# Mutating a nanobody against a bacterial TIM barrel protein

The binder covers a patch of loops, strands and helices where aromatic and aliphatic side chains mix with polar and charged ones. This surface belongs to a bacterial xylose isomerase-like TIM barrel domain-containing protein, and the binder is a 113-residue nanobody (VHH). All structures and binding effects here are computed rather than measured, so they may be mistaken.

Target sequence: MTGAHKRLSVHNVTFYGAPPAELQAHWAALGVSRLSILDNQLLDPQFPMLLRRNDYTVEAVYHLFAGGHLTSDPGAAREALIAVIDAAASVGAHTVYLLTGGRTGLTWPQAAERFAAMVAPCAVRAKAAGVVLAVENASSLYADIHIAHTLRDTVALAEMSDLGICIDLFHCWAEGDFEAQLPRALPRTALIQLSDYVLGDRALPGRAVPGDGAIPIEAFVAQALAAGYAHGFDLELIGPRIEREGRLESARRACDVVGAMLDKLGG

Starting nanobody: DVQLVESGGGLVQPGGSLRLSCAASESGYLAFEAAWYRQGPGEQRELVAVIIIEGFPMYADSVKGRFTISRDNAKNMVYLLMSNLRPEDTAVYYCNRPNGGPWGQGTQVTVSS

Predicted structure:
Amino acid sequence: MTGAHKRLSVHNVTFYGAPPAELQAHWAALGVSRLSILDNQLLDPQFPMLLRRNDYTVEAVYHLFAGGHLTSDPGAAREALIAVIDAAASVGAHTVYLLTGGRTGLTWPQAAERFAAMVAPCAVRAKAAGVVLAVENASSLYADIHIAHTLRDTVALAEMSDLGICIDLFHCWAEGDFEAQLPRALPRTALIQLSDYVLGDRALPGRAVPGDGAIPIEAFVAQALAAGYAHGFDLELIGPRIEREGRLESARRACDVVGAMLDKLGG
Amino acid sequence: DVQLVESGGGLVQPGGSLRLSCAASESGYLAFEAAWYRQGPGEQRELVAVIIIEGFPMYADSVKGRFTISRDNAKNMVYLLMSNLRPEDTAVYYCNRPNGGPWGQGTQVTVSS
Repeated sequence: MTGAHKRLSVHNVTFYGAPPAELQAHWAALGVSRLSILDNQLLDPQFPMLLRRNDYTVEAVYHLFAGGHLTSDPGAAREALIAVIDAAASVGAHTVYLLTGGRTGLTWPQAAERFAAMVAPCAVRAKAAGVVLAVENASSLYADIHIAHTLRDTVALAEMSDLGICIDLFHCWAEGDFEAQLPRALPRTALIQLSDYVLGDRALPGRAVPGDGAIPIEAFVAQALAAGYAHGFDLELIGPRIEREGRLESARRACDVVGAMLDKLGG
Repeated sequence: DVQLVESGGGLVQPGGSLRLSCAASESGYLAFEAAWYRQGPGEQRELVAVIIIEGFPMYADSVKGRFTISRDNAKNMVYLLMSNLRPEDTAVYYCNRPNGGPWGQGTQVTVSS
């Protein structure tokens, strides 16, 4: 049986809550060697040991900045993120990617400037540690904990903060200016996250296995490759549709479909 | 030091319902990840329900379909709606985030005829 494509990672959120031995069994069944993880998984001292023992590469580590509120204490926010950066570096992670914290009562420009100022020392630490610090685009449904809701705003914020970008295609594929913003985003992009969307699905989140929905994933992957994108493709599979099919089966199908796209395109 | 206060437990007959509440003293502590655990007599604390990335809830198989976790970030509150309760659901229930600490005192749920 052929392993998963070398540029694919599976986000461990799909199997969240499973004990380490069960997680390893899932990764082995998928044939993946690259993983994305949540920052709190690094708090379990057995988890880094599991990664090293089995020679897994960490693609990305997720972090919610400022405890979810940009009006919080900057010192505490910086200490928490620096600890995550150092932990991510200790397991060889390529990137730490962020939700920014919500703006609370600030205007967007005020929140963006505050985020940039708060995160600046962390960006210095990330560079010194060999970790790309990035910001993710995510739906305005998460406005309570995030401010970068469009690819346009995400590019603007990354430029203001001197950060990389995590493109989550699920959250931005339908934007009217997507094609105009993508060339601006790709040079800064440290991670691309993929899942699909079936038109009319009202679930939260309405993520689907690549190939089952309307998102033009293959065309997007081709564009990223043509622009010279050299990093990984992260499969983030969560939600009621994923639960109905089964988490392991959904991840297996996603690896197969996107792996075939990457093979076809020469990625 | 975050303080976690669980409430809403009590004595209930099999098939009954309870709504547990959890308050955290620090804003945002439960905003990203929030979970309910339970500990029965002589047992280890076990995960019952969790909300993580994008607000999607996940459940232990033993409670799936009967329990609902929810969160109100504006109020900094997390809830567990428990329905169709069974005697084996008897436990002290705790909230936290995964790999979090310290723990609150919990709230006792007792299901008996």

Numbering runs sequentially along each chain and follows no antibody scheme. Mutations are always in the binder. Each mutant is built on and compared with the current lead, which at first is the starting nanobody.

## 1. S27Q+V50W+F56T

Q: How does S27Q+V50W+F56T bind compared with the current lead?

A: Far more weakly, the prediction says. In the lead, S27 in CDR1 hydrogen-bonds to target H69. In CDR2, V50 rests on target Y16, and F56 lies across target P205, I238, G239, P240 and E243. The mutant has no reliable pose. Tryptophan may crowd its site and threonine may cover too little, but neither is tested alone.

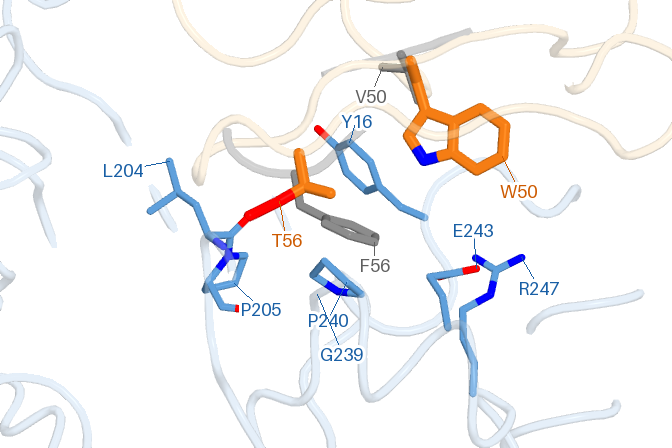
F56T and V50W near target Y16, P205 and P240, with old side chains gray, new ones orange and target residues blue. Dashes in these pictures mark polar contacts in a single prediction; a bond that most other predictions lack is treated as absent in the text.

## 2. F32H+I52S+M58P

Q: Should F32H+I52S+M58P go into affinity maturation?

A: No, it is predicted to undermine binding badly. The lead's F32 (CDR1) touches target Y62 and L64, I52 (CDR2) meets target V13, Y16 and I238, and M58 (CDR2) also leans on Y16. The mutant cannot be placed with confidence. Plausibly, polar replacements give up hydrophobic packing while proline constrains the backbone.

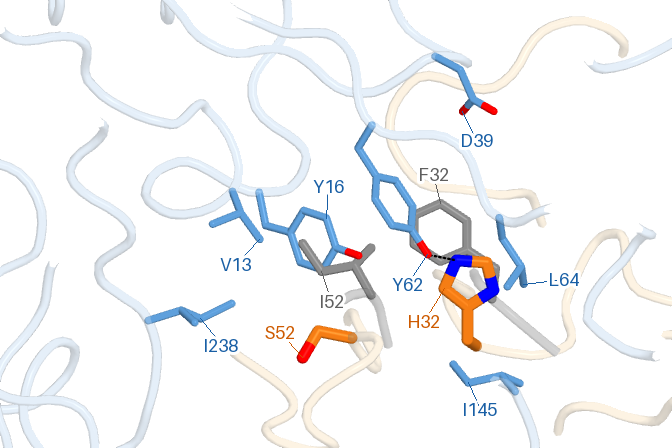
F32H and I52S with target V13, Y16, Y62, L64 and I238.

## 3. F56L+M58L+P98K

Q: What does F56L+M58L+P98K do to the strength of the complex?

A: It weakens the modelled complex greatly. In the lead, M58 and the CDR3 residue P98 both touch target Y16. The mutations reshape one, put a charge on the other and remove the broad F56 ring. With no dependable pose, the contacts cannot show which change matters.

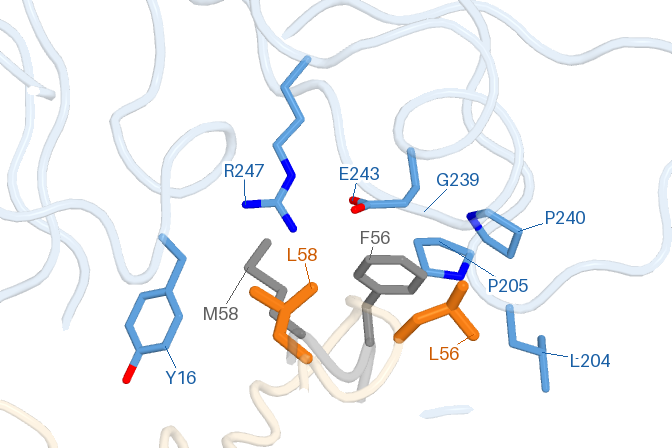
F56L and M58L with target Y16, P205, P240 and E243.

## 4. S27Y+I52F+E54S

Q: Is S27Y+I52F+E54S worth making?

A: Probably not, as binding is predicted to fall steeply. The lead's E54, in CDR2, lies against target Y142 and P205, hydrogen-bonds to target H171 and forms a salt bridge with target R207, although target acids D168 and E236 are close. Serine lacks that reach and charge, while the new rings at 27 and 52 need extra room. These are only possible causes, since no trustworthy pose emerges.

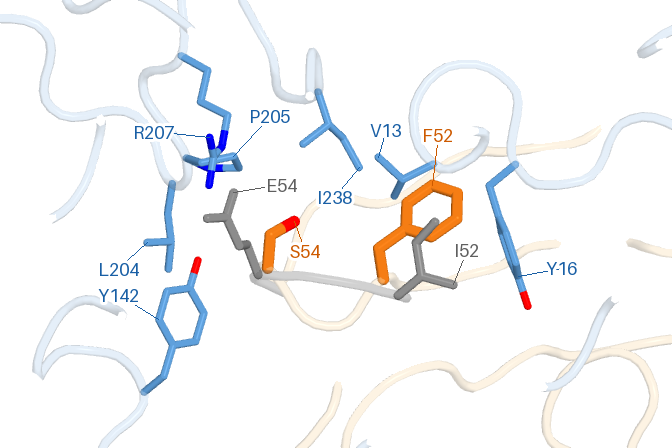
E54S and I52F with target V13, Y16, Y142, R207 and I238.

## 5. G28Q+E54Y+F56A

Q: Does G28Q+E54Y+F56A do anything to binding?

A: Yes, it sharply weakens predicted binding. G28 in CDR1 only grazes target G67 and H69, whereas E54 and F56 are deeply involved in the lead's interface. Losing both the carboxylate and the F56 ring seems the likelier cause, though the mutant's position is too uncertain to tell.

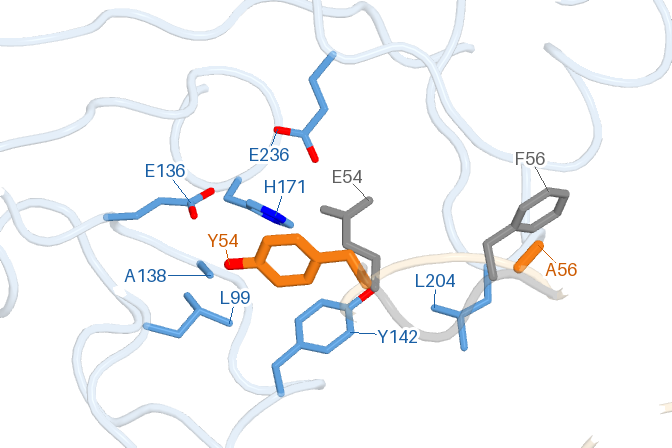
E54Y and F56A, laid onto the earlier design's pose, with target Y142, H171, L204 and E236.

## 6. V50I

Q: Does V50I reduce the binder's hold on the target?

A: No, the predicted hold becomes firmer. Like valine, isoleucine sits against target Y16, and its extra carbon may fill that space better. Elsewhere, binder I53 gains contact with target L99 and I145, while E54 loses its hydrogen bond to target H171. V50I is carried forward.

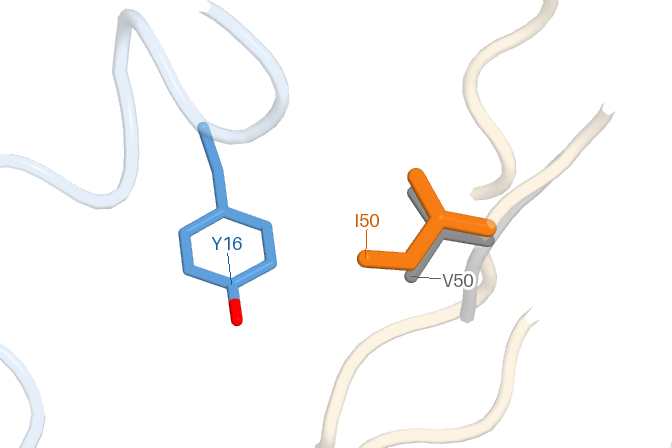
V50I beside target Y16.

## 7. G28S+F32L+M58N

Q: How does G28S+F32L+M58N bind relative to the current lead?

A: More tightly, by prediction. M58 offers only packing, against target Y16, I238 and R247, whereas the amide of N58 hydrogen-bonds to target Y16 and E243. L32 keeps target L38 and Y62 but gives up the H63 and L64 contacts of F32, and binder A31 and I53 now reach L64. S28 makes no lasting contact.

The new hydrogen bonds could explain the gain, although binder E33 loses its own to target Y16 and no mutation is isolated. All three join the lead.

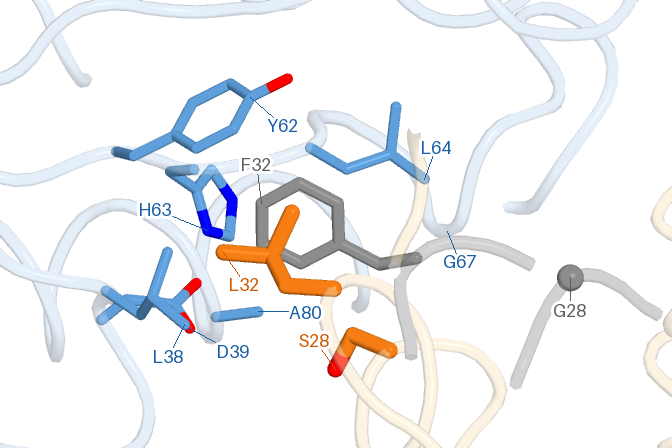
F32L and G28S with target L38, Y62, H63, L64 and G67.

## 8. I53M+E54M+G55W

Q: Does I53M+E54M+G55W belong in affinity maturation?

A: No, it is expected to damage binding severely. The lead's I53 nestles among target Y62, L64, L99 and I145, E54 lies against target Y142 and P205, and G55 has no stable partner. The mutant yields no convincing pose. Glycine may allow a CDR2 turn that tryptophan resists, and the methionines may fit poorly.

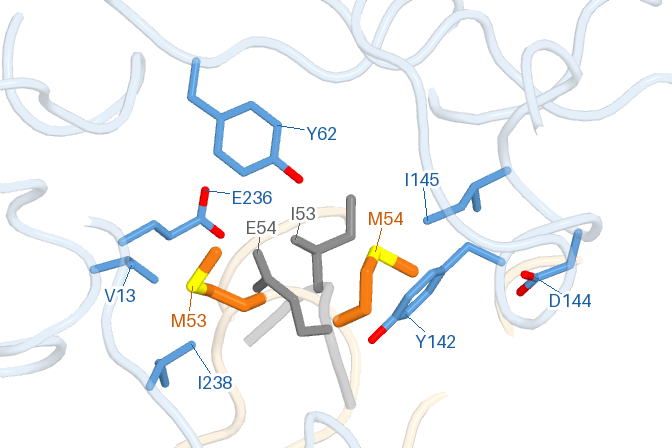
E54M and I53M, laid onto the earlier design's pose, with target Y62, Y142, I145 and E236.

## 9. S27N+R97H+P98S

Q: What does S27N+R97H+P98S do to the complex?

A: It strengthens it in the model. The mutated positions keep their partners: 27 brushes target G67, 97 in CDR3 lies on target N40 and L43, and 98 touches target G17. Meanwhile binder L32 gains target D39, H63 and L64, and binder E33 loses its hydrogen bond to target N40. The loops may settle better, but the contacts point to no single cause. All three mutations are kept.

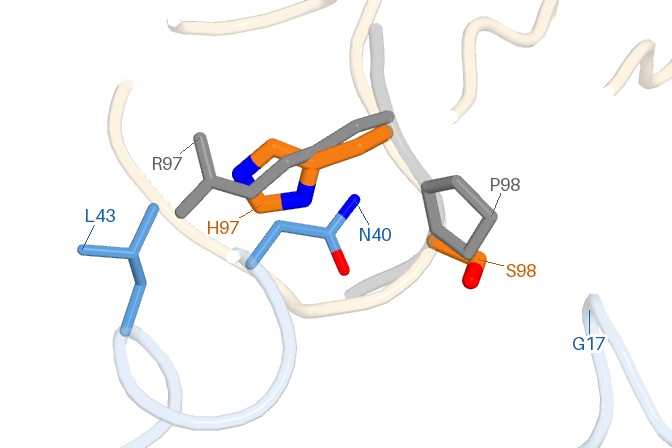
R97H and P98S with target G17, N40 and L43.

## 10. S28R+Y29S+I53V

Q: Is S28R+Y29S+I53V worth trying?

A: Probably not, because predicted binding drops. Y29 in CDR1 rests on target L43, but serine merely skims target G67. Shortening I53 to valine keeps target I145 and loses Y62 and L64. R28 finds no steady partner where serine made glancing contacts. Lost hydrophobic packing may outweigh a new backbone hydrogen bond between binder L30 and target G67.

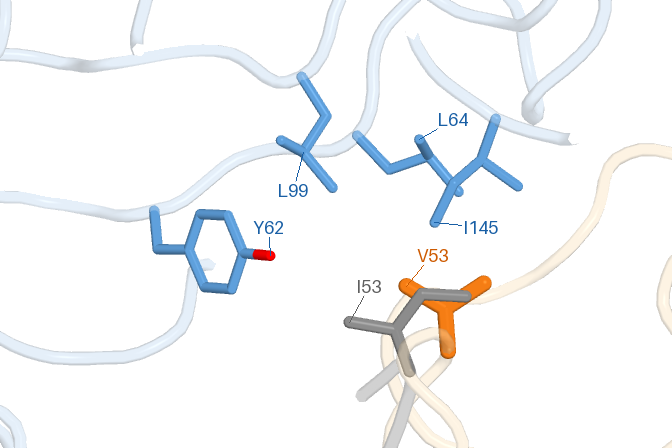
I53V with target Y62, L64, L99 and I145.

## 11. L32F+F56L+H97R

Q: Does L32F+F56L+H97R affect binding at all?

A: Yes, the computed binding is far weaker. F56 spans target Y16, I238, G239, P240 and E243, while leucine only brushes target L204. The other mutations restore starting residues: F32 gains target V13 but loses D39, H63 and L64, and R97 keeps target N40 but loses L43. The missing ring at 56 is a natural suspect, as in mutant 3, but it is not isolated.

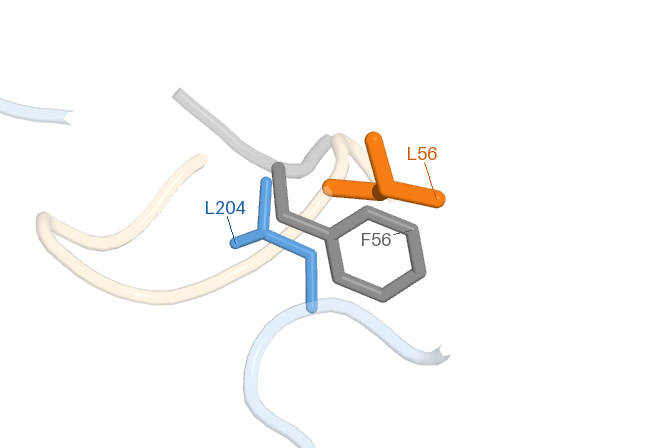
F56L near target L204, with the old binder laid onto the new pose.

## 12. L32Y

Q: Does L32Y loosen the binder's hold?

A: Yes, the predicted hold is much reduced. Like F32 in the previous mutant, tyrosine touches target V13, L38 and Y62 but lacks leucine's contacts with D39, H63 and L64. The hydrogen bonds from binder E54 to target Y62 and from the F56 backbone to target Y16 also vanish.

Earlier leads accommodate F32, but in this setting a ring seems to disturb the fit as far away as CDR2. That suggests L32F may also contribute to the loss in mutant 11.

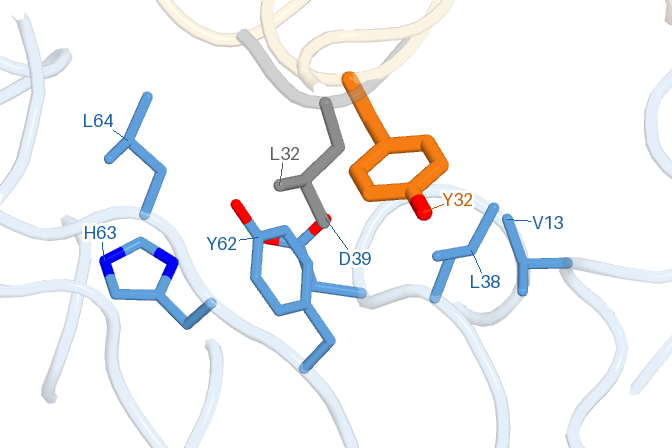
L32Y with target V13, L38, D39, Y62, H63 and L64.

## 13. E54D+F56Y+P57H

Q: How does E54D+F56Y+P57H bind compared with the current lead?

A: Much more weakly in the prediction. The shorter D54 loses glutamate's hydrogen bond to target Y62 and the backbone bond to target Y142, yet stays near the like-charged target E236. Y56 keeps much of the F56 packing but loses the backbone bond to target Y16, and H57 loses proline's light touch on that residue. The whole pose shifts, so even conservative changes may unsettle CDR2 when combined with loss of the proline.

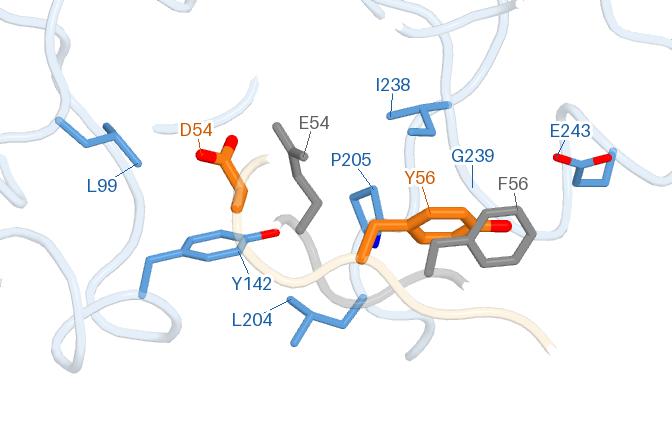
F56Y and E54D with target Y142, P205, I238 and G239.

## 14. P57T

Q: Should P57T go into affinity maturation?

A: No, it is predicted to undermine binding. P57 in CDR2 scarcely meets target Y16, and threonine has no steady contact. Yet binder I53 and E54 both lose their contacts with target Y62, despite a new hydrogen bond from the Y29 backbone to target N40. Proline probably helps by holding the loop's shape, which would also fit the P57H mutant.

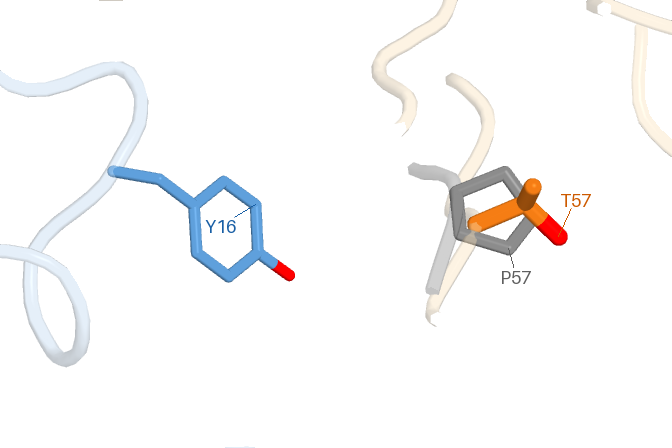
P57T beside target Y16.

## What this target wants from a binder

The best design is mutant 9, which carries S27N+G28S+F32L+V50I+M58N+R97H+P98S. It has a confidently modelled interface and is predicted to bind far better than the starting nanobody.

Final sequence: DVQLVESGGGLVQPGGSLRLSCAASENSYLALEAAWYRQGPGEQRELVAIIIIEGFPNYADSVKGRFTISRDNAKNMVYLLMSNLRPEDTAVYYCNHSNGGPWGQGTQVTVSS

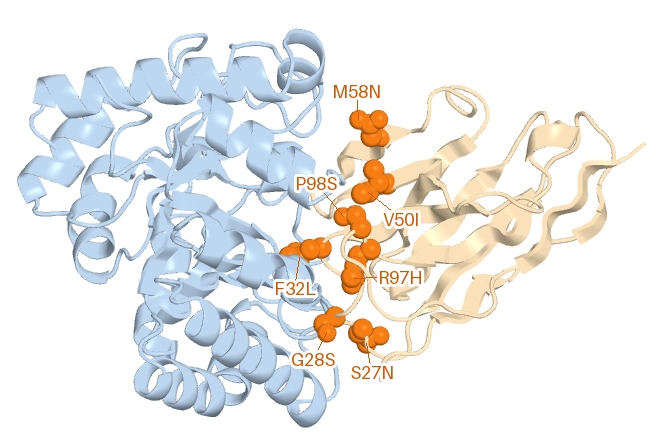
The final complex, with the target pale blue, the binder pale orange and side chains that differ from the start as orange spheres.

The predictions favor a largely hydrophobic CDR2. Binder I50 and I52 lie on target Y16, I53 meets target Y62, L64 and I145, and the F56 ring covers target I238 to P240. Polar partners complete the loop: E54 hydrogen-bonds to target Y62 and N58 to target E243, while P57 probably supplies rigidity.

In CDR1, they favor leucine at 32 against target L38, Y62 and L64, with the Y29 ring on target L43. Polar H97, S98 and N99 in CDR3 cover target G17, N40, Q41 and L43. Framework N73 and N76 add hydrogen bonds to target G67, H69 and D144, though neither is varied.

The clearest changes to avoid are tyrosine at 32 and threonine at 57, each predicted to weaken binding on its own. Every mutant that alters 52, 53, 54 or 56 also fares worse, but always alongside other mutations, so keeping those residues is a more tentative recommendation.